Student: The target is a bacterial DUF4258 domain-containing protein: MKSGMSREQVRSILRNPDLSTVAVLPKSPFFGPQESLVHFLKPGTSFEEWQYTDGGTIYLVWFCGAKEEPRESWRVVTKFSYPKGVVF

The starting nanobody, numbered sequentially, is: QVQLVESGGGSVQAGGSLRLSCAASGKTSSINEMGWFRQAPGKEREGVAALITSSGTTYYADSVKGRFTVSLDNAKNTVYLQMNSLKPEDTALYYCAAQTRPLLGAFSAEYVDYWGQGTQVTVSA

A model of the two together, with the target as the first chain:
Amino acid sequence: MKSGMSREQVRSILRNPDLSTVAVLPKSPFFGPQESLVHFLKPGTSFEEWQYTDGGTIYLVWFCGAKEEPRESWRVVTKFSYPKGVVF
Amino acid sequence: QVQLVESGGGSVQAGGSLRLSCAASGKTSSINEMGWFRQAPGKEREGVAALITSSGTTYYADSVKGRFTVSLDNAKNTVYLQMNSLKPEDTALYYCAAQTRPLLGAFSAEYVDYWGQGTQVTVSA
């Protein structure tokens, strides 16, 4: 799974996400896996997060696009995974 | 509507321990993440620790890792912050916070839907 993939490409490699949500990258300090996004997105940028649990691992895939683009055209920015129950 | 009530703050000498509690009431089933922020005098409010209610995944600020533990009692809708090996720089007003958005692991003041009133922790040298 790679940066620049479409939603359909991700679905064909993985499956429909277990959960998805849209959020805005915080302008104020925060912590969590989304800290990885600060290397790719400016604070205040909207992104979509797809969540998967497979075995004992949680996978996150993040999508973003230009402000004027429909969300369906957004592409993978990056991904993150961690074992279930891990302390960050 | 969700209401959050903190308790357990107080004064302690460096090296000591305190346990904060935050009881949630109201539509608590809507809560996806709970945790703690703190604000020291003259400083910005900062995240301390958080817990995702569905998975139990926990997050900590680097400054508290290994010393603080966040946990949840689902039966009581209460989140705890066990603070060990306390230092004077942990002195702050500690706030319980709850997020209802189903976003995994992102704990930011900008995502918080409900705040507690705050409880003071003072650590003397």
């Amino acid at each position: 799974m790679k940066s620049g993939m479409s939603r359909e490409q991700v679905r064909s490699i993985l499956r429909n996400p277990d959960l998805s949500t849209v959020a805005v990258l915080p302008k104020s300090p925060f912590f969590g896996p989304q800290e990885s996004l600060v290397h790719f997105l400016k604070p205040g940028t909207s992104f979509e997060e797809w969540q998967y649990t497979d075995g004992g691992t949680i996978y996150l895939v993040w999508f973003c696009g230009a402000k004027e683009e429909p969300r369906e055209s957004w592409r993978v920015v990056t991904k993150f995974s961690y074992p279930k129950g891990v302390v960050f | 509507q969700v209401q959050l009530v903190e308790s357990g703050g107080g004064s302690v000498q460096a090296g000591g321990s305190l346990r904060l509690s935050c009881a949630a009431s109201g539509k608590t089933s809507s809560i996806n993440e709970m945790g703690w922020f703190r604000q020291a005098p003259g400083k910005e409010r900062e995240g301390v620790a958080a817990l995702i209610t569905s998975s139990g995944t926990t997050y900590y600020a680097d400054s508290v890792k290994g010393r603080f533990t966040v946990s949840l009692d689902n039966a009581k809708n209460t989140v705890y912050l066990q603070m060990n090996s306390l230092k004077p720089e942990d002195t702050a007003l500690y706030y319980c916070a709850a997020q209802t958005r189903p976003l995994l692991g992102a704990f930011s003041a900008e995502y918080v839907d409900y705040w507690g009133q705050g409880t003071q922790v003072t650590v003397s040298a």

Tutor: Every structure and effect here is a model's prediction, with no binding measurements behind it.

Student: What happens if the binder takes L to V at position 103, G to F at position 105 and S to L at position 108?

Tutor: Predicted binding is weaker, so the starting design remains the template. In its CDR3 loop, L103 rests on target T21, A23 and E49, G105 skims the target's F31 to Q34 stretch, and S108 meets target P26 and F30. The variant has no reliable placement. Crowding at the two small residues is plausible, but no change is isolated.

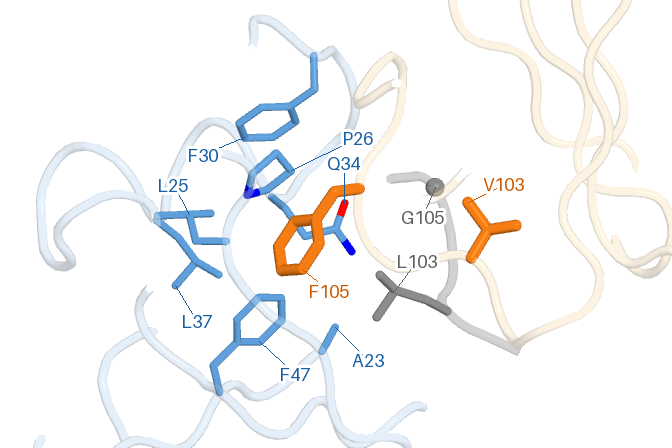
G105F and L103V are laid onto the earlier pose near target A23, Q34 and F47, with old side chains gray, new ones orange and target residues blue. Dashes in these pictures mark polar contacts in a single prediction; the discussion ignores those that don't recur across predictions.

Student: How about Y to E at position 59, G to N at position 105 and A to P at position 109?

Tutor: These are expected to hurt, and the complex becomes uncertain. Binder Y59, in CDR2, lies against target F31, G32, P33 and F88, a greasy patch that should suit glutamate poorly. But position 105 also grows, and proline restricts the backbone near target S28, so the cause is unresolved.

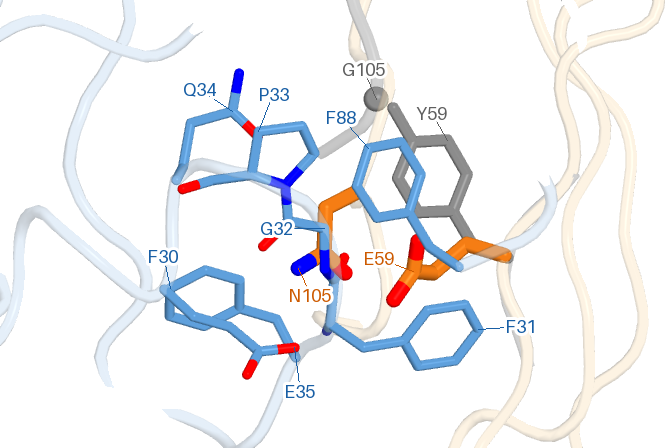
Y59E and G105N are overlaid on the earlier pose beside target F31, P33, Q34 and F88.

Student: And R to P at position 101?

Tutor: Predicted affinity is lower, with no dependable pose. Binder R101 only grazes target T21 to V24, so lost contacts explain little. Proline may distort this part of CDR3.

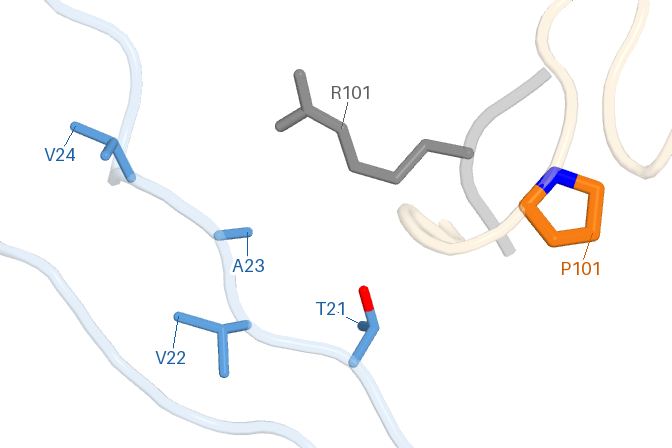
R101P is shown beside target T21, V22, A23 and V24.

Student: What about Y to D at position 59, S to D at position 108 and Y to L at position 111?

Tutor: The combination is computed to be unfavorable, and the model cannot settle where it sits. Binder Y111 normally covers target A23, V24 and P26 and hydrogen-bonds to the V24 backbone, which leucine's side chain cannot do. Both aspartates also bring charge to largely nonpolar surfaces. Any of these could matter.

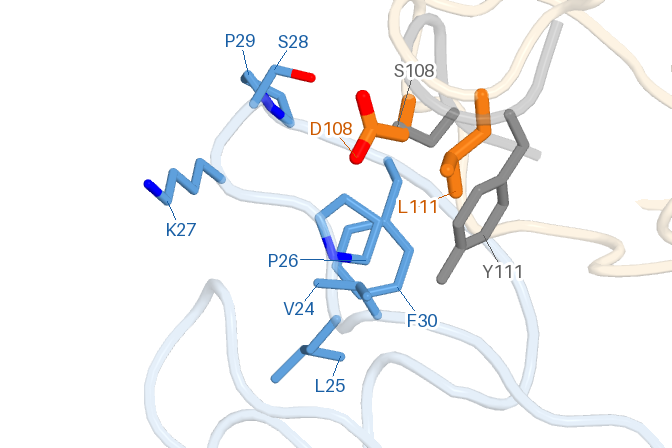
Y111L and S108D are laid onto the earlier pose near target V24, P26 and F30.

Student: What does P to K at position 102 do?

Tutor: It is predicted to be tolerated, without a gain, so the template keeps proline. The binder's side chain trades contact with target T21 for L19, while its backbone still bonds to target Q51. That bond needs no particular side chain, which may explain the tolerance.

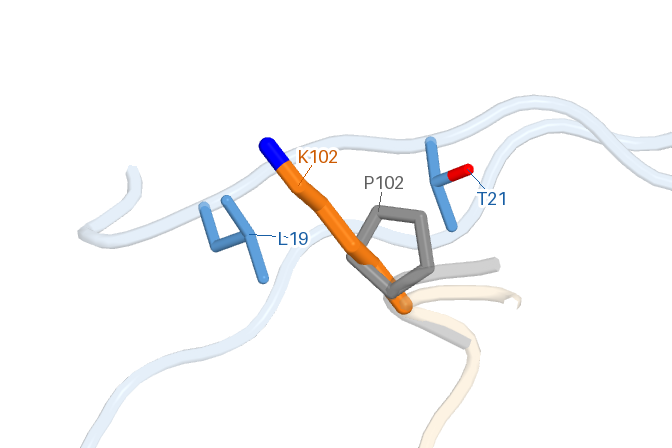
P102K is shown with target L19 and T21.

Student: And F to W at position 107?

Tutor: Predicted binding is stronger, and this variant becomes the template. Either binder residue lies against target F31 and shares a backbone hydrogen bond with it. With tryptophan, binder A106 also reaches target F30, and binder Y111 reaches target Q34. The broader ring may cover F31 better and help seat the loop.

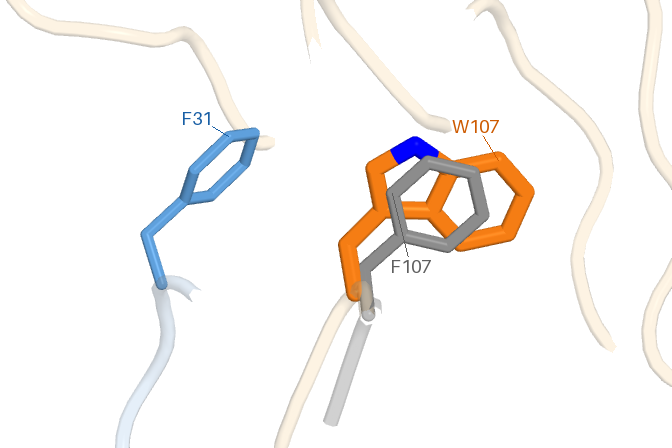
F107W is shown against target F31.

Student: What comes of L to S at position 104, G to Y at position 105 and W to K at position 107?

Tutor: Predicted affinity is much lower, and no convincing complex emerges. In the template, binder L104 touches target Q51 and L60, G105 shares a backbone bond with target Q34, and W107 covers target F31. The variant gives up hydrophobic side chains and adds bulk between them, but those effects cannot be separated.

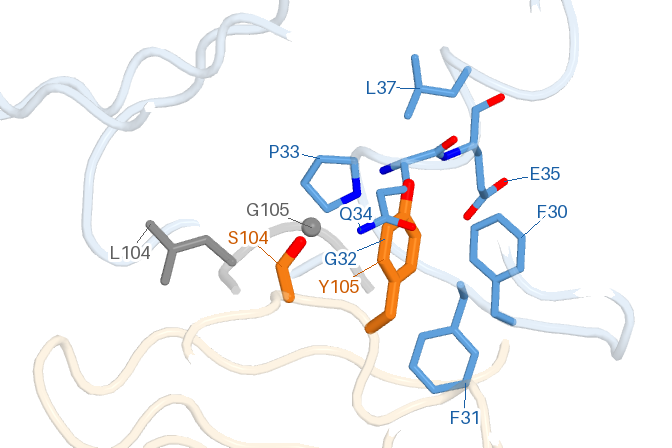
G105Y and L104S are overlaid on the earlier pose near target F31, P33 and Q34.

Student: What about S to D at position 108 alone?

Tutor: That is predicted to be very damaging, leaving the binder without a trustworthy placement. Its serine sits against target P26, near F30. Aspartate is larger and charged, and probably pays heavily for shedding water beside those rings.

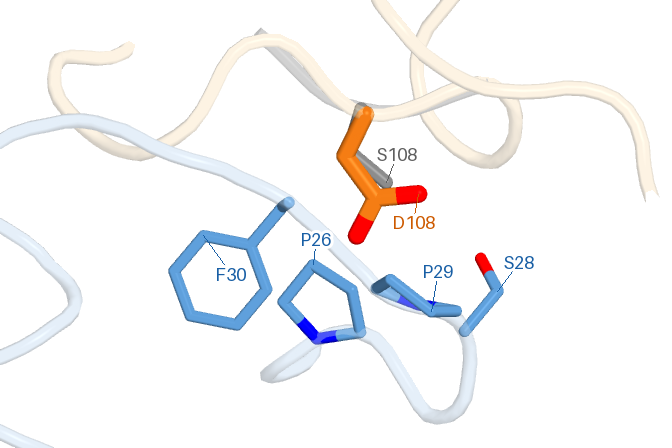
S108D is laid onto the earlier pose beside target P26, S28, P29 and F30.

Student: Suppose the changes are Y to F at position 59, L to Y at position 104 and E to D at position 110?

Tutor: Together they are expected to help, and all three enter the template. Binder F59 keeps target F31, P33 and F88 but leaves G32. Binder Y104 keeps target Q51 and L60, adds I58 and Y82, and gains a backbone bond to Q34. Binder D110 no longer lies against target K27, yet preserves the hydrogen bonds to K27 and S28. The tyrosine's wider reach looks useful, though this variant cannot assign credit.

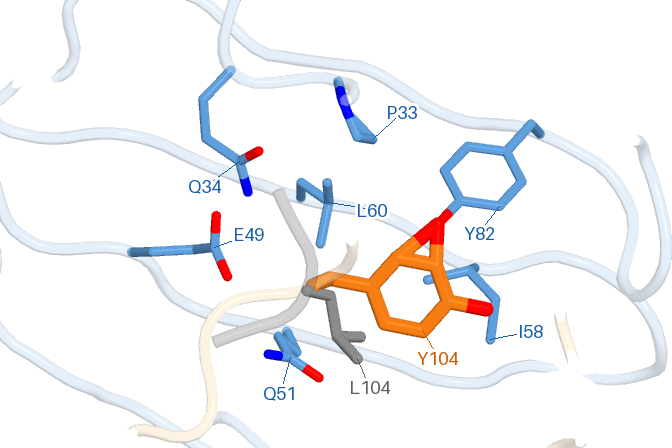
L104Y is shown among target Q34, Q51, I58, L60 and Y82.

Student: And R to K at position 101, Y to L at position 104 and W to F at position 107?

Tutor: Predicted binding is far weaker. Binder K101 swaps contact with target A23 for a hydrogen bond to the V22 backbone. Binder L104 loses target I58 and Y82, while F107 still meets target F31. Reduced aromatic surface could be responsible, though the lysine may contribute too.

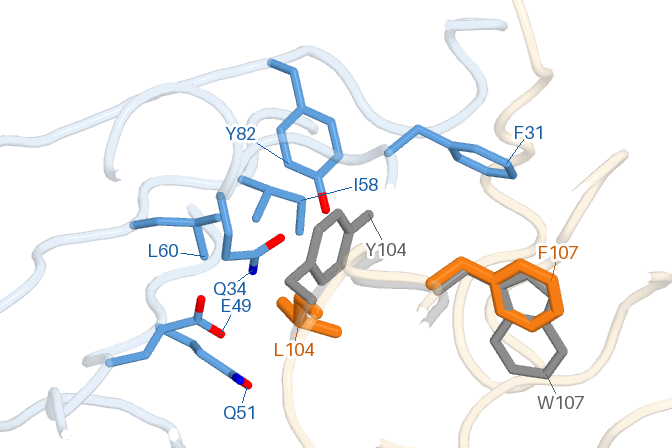
Y104L and W107F are shown with target F31, Q51, I58, L60 and Y82.

Student: What about T to A at position 58?

Tutor: Predicted affinity is about the same, and the template stays. Binder T58 only brushes the target's tail, V86 to F88. With alanine, a backbone bond to target F88 appears, but the side chain seems to matter little.

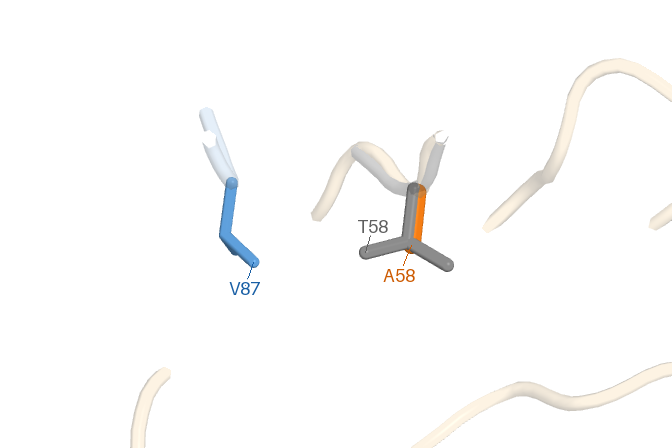
T58A is shown next to target V87.

Student: How does W to F at position 107 fare by itself?

Tutor: It is computed to be unfavorable. The contact and backbone bond with target F31 survive, and binder T57 even gains target Y82, so the contacts alone don't explain it. Still, comparisons in both directions favor the larger ring. The drop is smaller than with positions 101 and 104 also changed, suggesting that at least one of those adds harm.

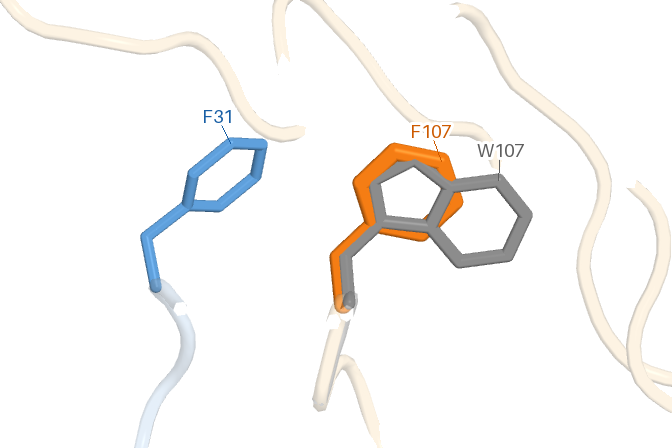
W107F is shown against target F31.

Student: And F to Y at position 59?

Tutor: Predicted binding is weaker. Both rings meet target F31, P33 and F88, but contacts shift elsewhere. Among the shifts, binder A106 gains target F30, while binder L103 loses target F47 and Y104 loses target Y82. The hydroxyl may fit this nonpolar patch poorly, and phenylalanine probably accounts for some of the earlier combined gain.

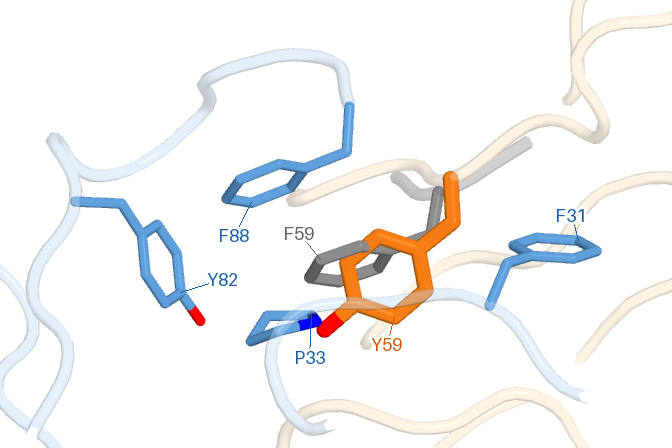
F59Y is shown among target F31, P33, Y82 and F88.

Student: What does G to Y at position 105 do alone?

Tutor: It is expected to hurt badly, and the pose becomes unreliable. The binder's glycine makes only glancing contact with target F31 to Q34, but that need not mean spare room. The loop may need glycine's tiny size or backbone freedom here.

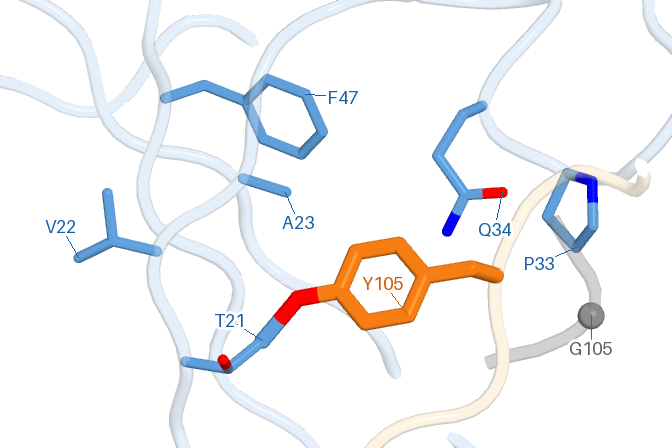
G105Y is overlaid on the earlier pose near target A23, P33, Q34 and F47.

Student: How about D to E at position 110?

Tutor: It is predicted to be tolerated with no real difference, so aspartate stays. Either binder residue touches target P26 and hydrogen-bonds to the K27 and S28 backbone and the S28 side chain. Glutamate's extra contact with K27 apparently adds little, suggesting that the shared carboxylate is what counts.

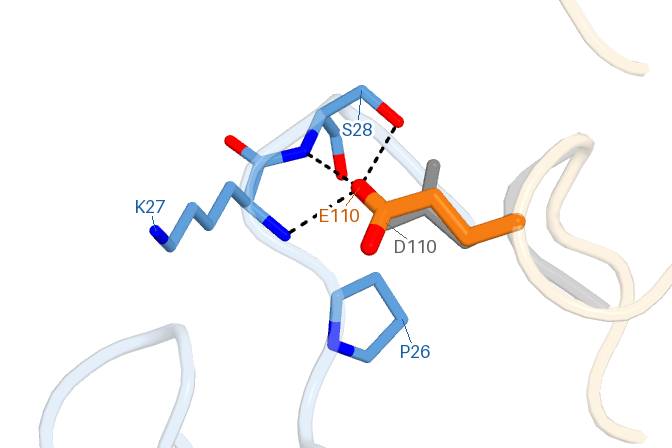
D110E is shown with target P26, K27 and S28.

Student: And Y to H at position 104?

Tutor: Predicted affinity holds level, and the template keeps tyrosine. The binder's histidine retains target Q51, I58, L60 and Y82 and adds a hydrogen bond to Y82. Either ring seems able to span this partly polar site.

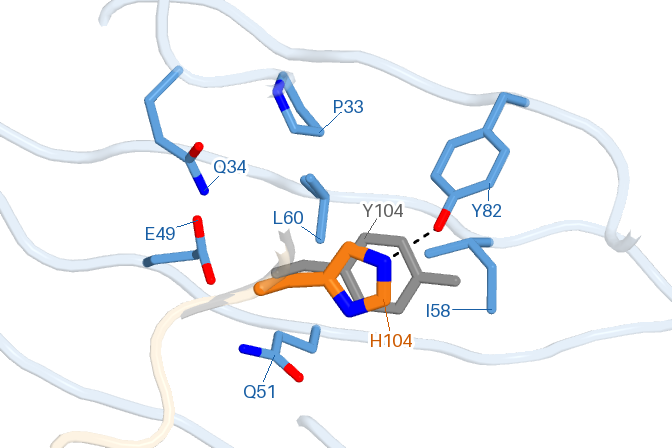
Y104H is shown among target Q51, I58, L60 and Y82.

Student: What about L to P at position 103?

Tutor: This is predicted to be advantageous, and it becomes the template. Binder P103 keeps target T21 and A23 but gives up F47 and E49, and its neighbors lose backbone bonds to target Q51 and E49. Meanwhile, in CDR2, binder S55 reaches target K84, and T57 meets target Y82 and bonds to the G85 backbone. Proline may stiffen CDR3 in a shape that brings CDR2 closer.

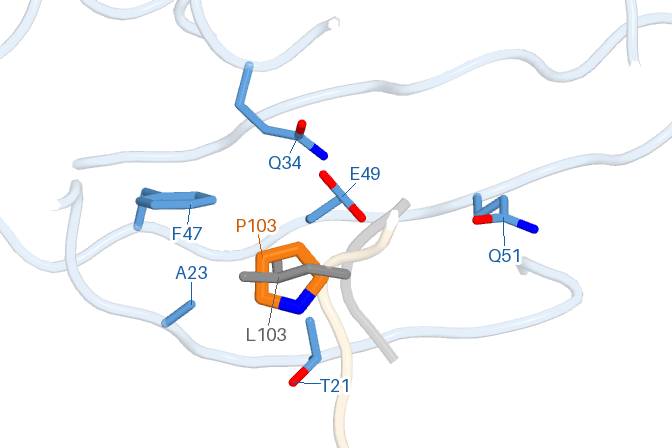
L103P is shown near target T21, A23, F47 and E49.

Student: And P to V at position 103, G to D at position 105 and S to P at position 108?

Tutor: Predicted binding is much weaker, with no credible pose. The binder loses its proline against target T21 and A23, gains charge near target Q34, and has its backbone constrained beside target P26 and F30. No single change can be blamed, though every variant replacing G105 fares poorly.

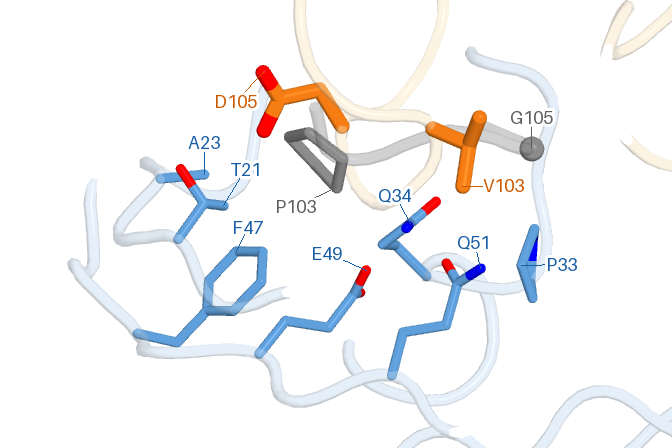
P103V and G105D are laid onto the earlier pose near target T21, A23, P33 and Q34.

Student: What happens with Y to K at position 111?

Tutor: That is computed to be strongly unfavorable. The binder's lysine still touches target P26 but loses the hydrogen bond to the V24 backbone. Binder D110 also loses its bond to the side chain of target S28, and binder S55 leaves target K84. Tyrosine's rigid ring and hydroxyl probably anchor this end of the loop.

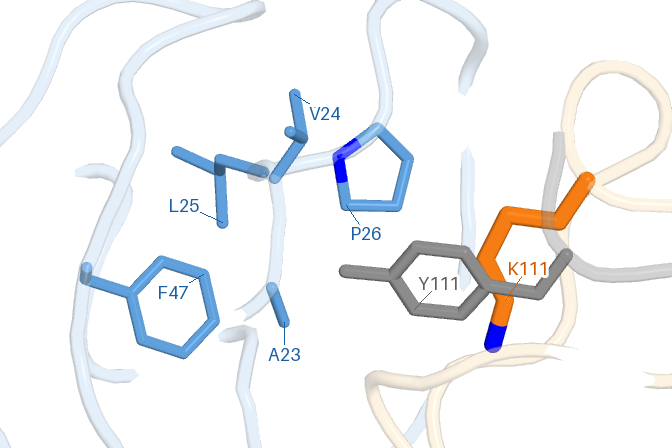
Y111K is shown beside target A23, V24, L25 and P26.

Student: Which design comes out best overall?

Tutor: The one carrying F59, P103, Y104, W107 and D110. Its predicted binding is much stronger than the starting design's, and its interface is modelled with confidence: QVQLVESGGGSVQAGGSLRLSCAASGKTSSINEMGWFRQAPGKEREGVAALITSSGTTFYADSVKGRFTVSLDNAKNTVYLQMNSLKPEDTALYYCAAQTRPPYGAWSADYVDYWGQGTQVTVSA

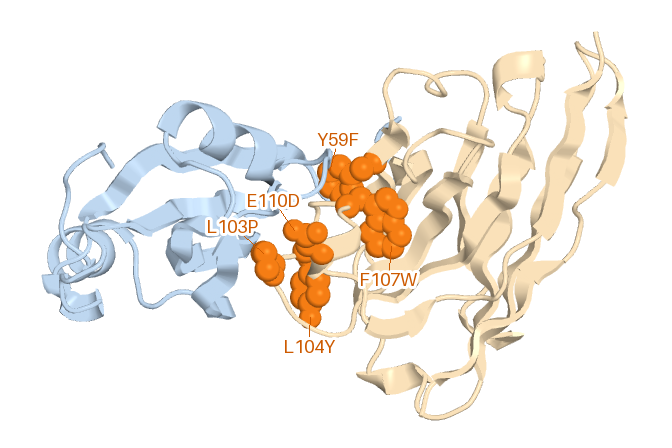
The final complex has the target in pale blue and the binder in pale orange, with side chains that differ from the start as orange spheres.

Student: So what does this target want from a binder?

Tutor: The predictions favor aromatic cover for target F31, with tryptophan at binder position 107 and phenylalanine at 59. They favor proline at 103 against target T21 and A23, and tyrosine at 111 to meet target P26 and bond to the V24 backbone. Either acidic residue serves at 110, facing the target's K27 and S28 loop. Tyrosine and histidine do equally well at 104, although that comparison precedes P103, and the final Y104 leans on target L19 while keeping its backbone bond to Q34.

They also favor keeping glycine at 105 and serine at 108, while 58 and 102 each accept the one substitute tried. The changes to avoid, on these predictions, are bulk at 105, negative charge at 108, proline at 101 and lysine at 111.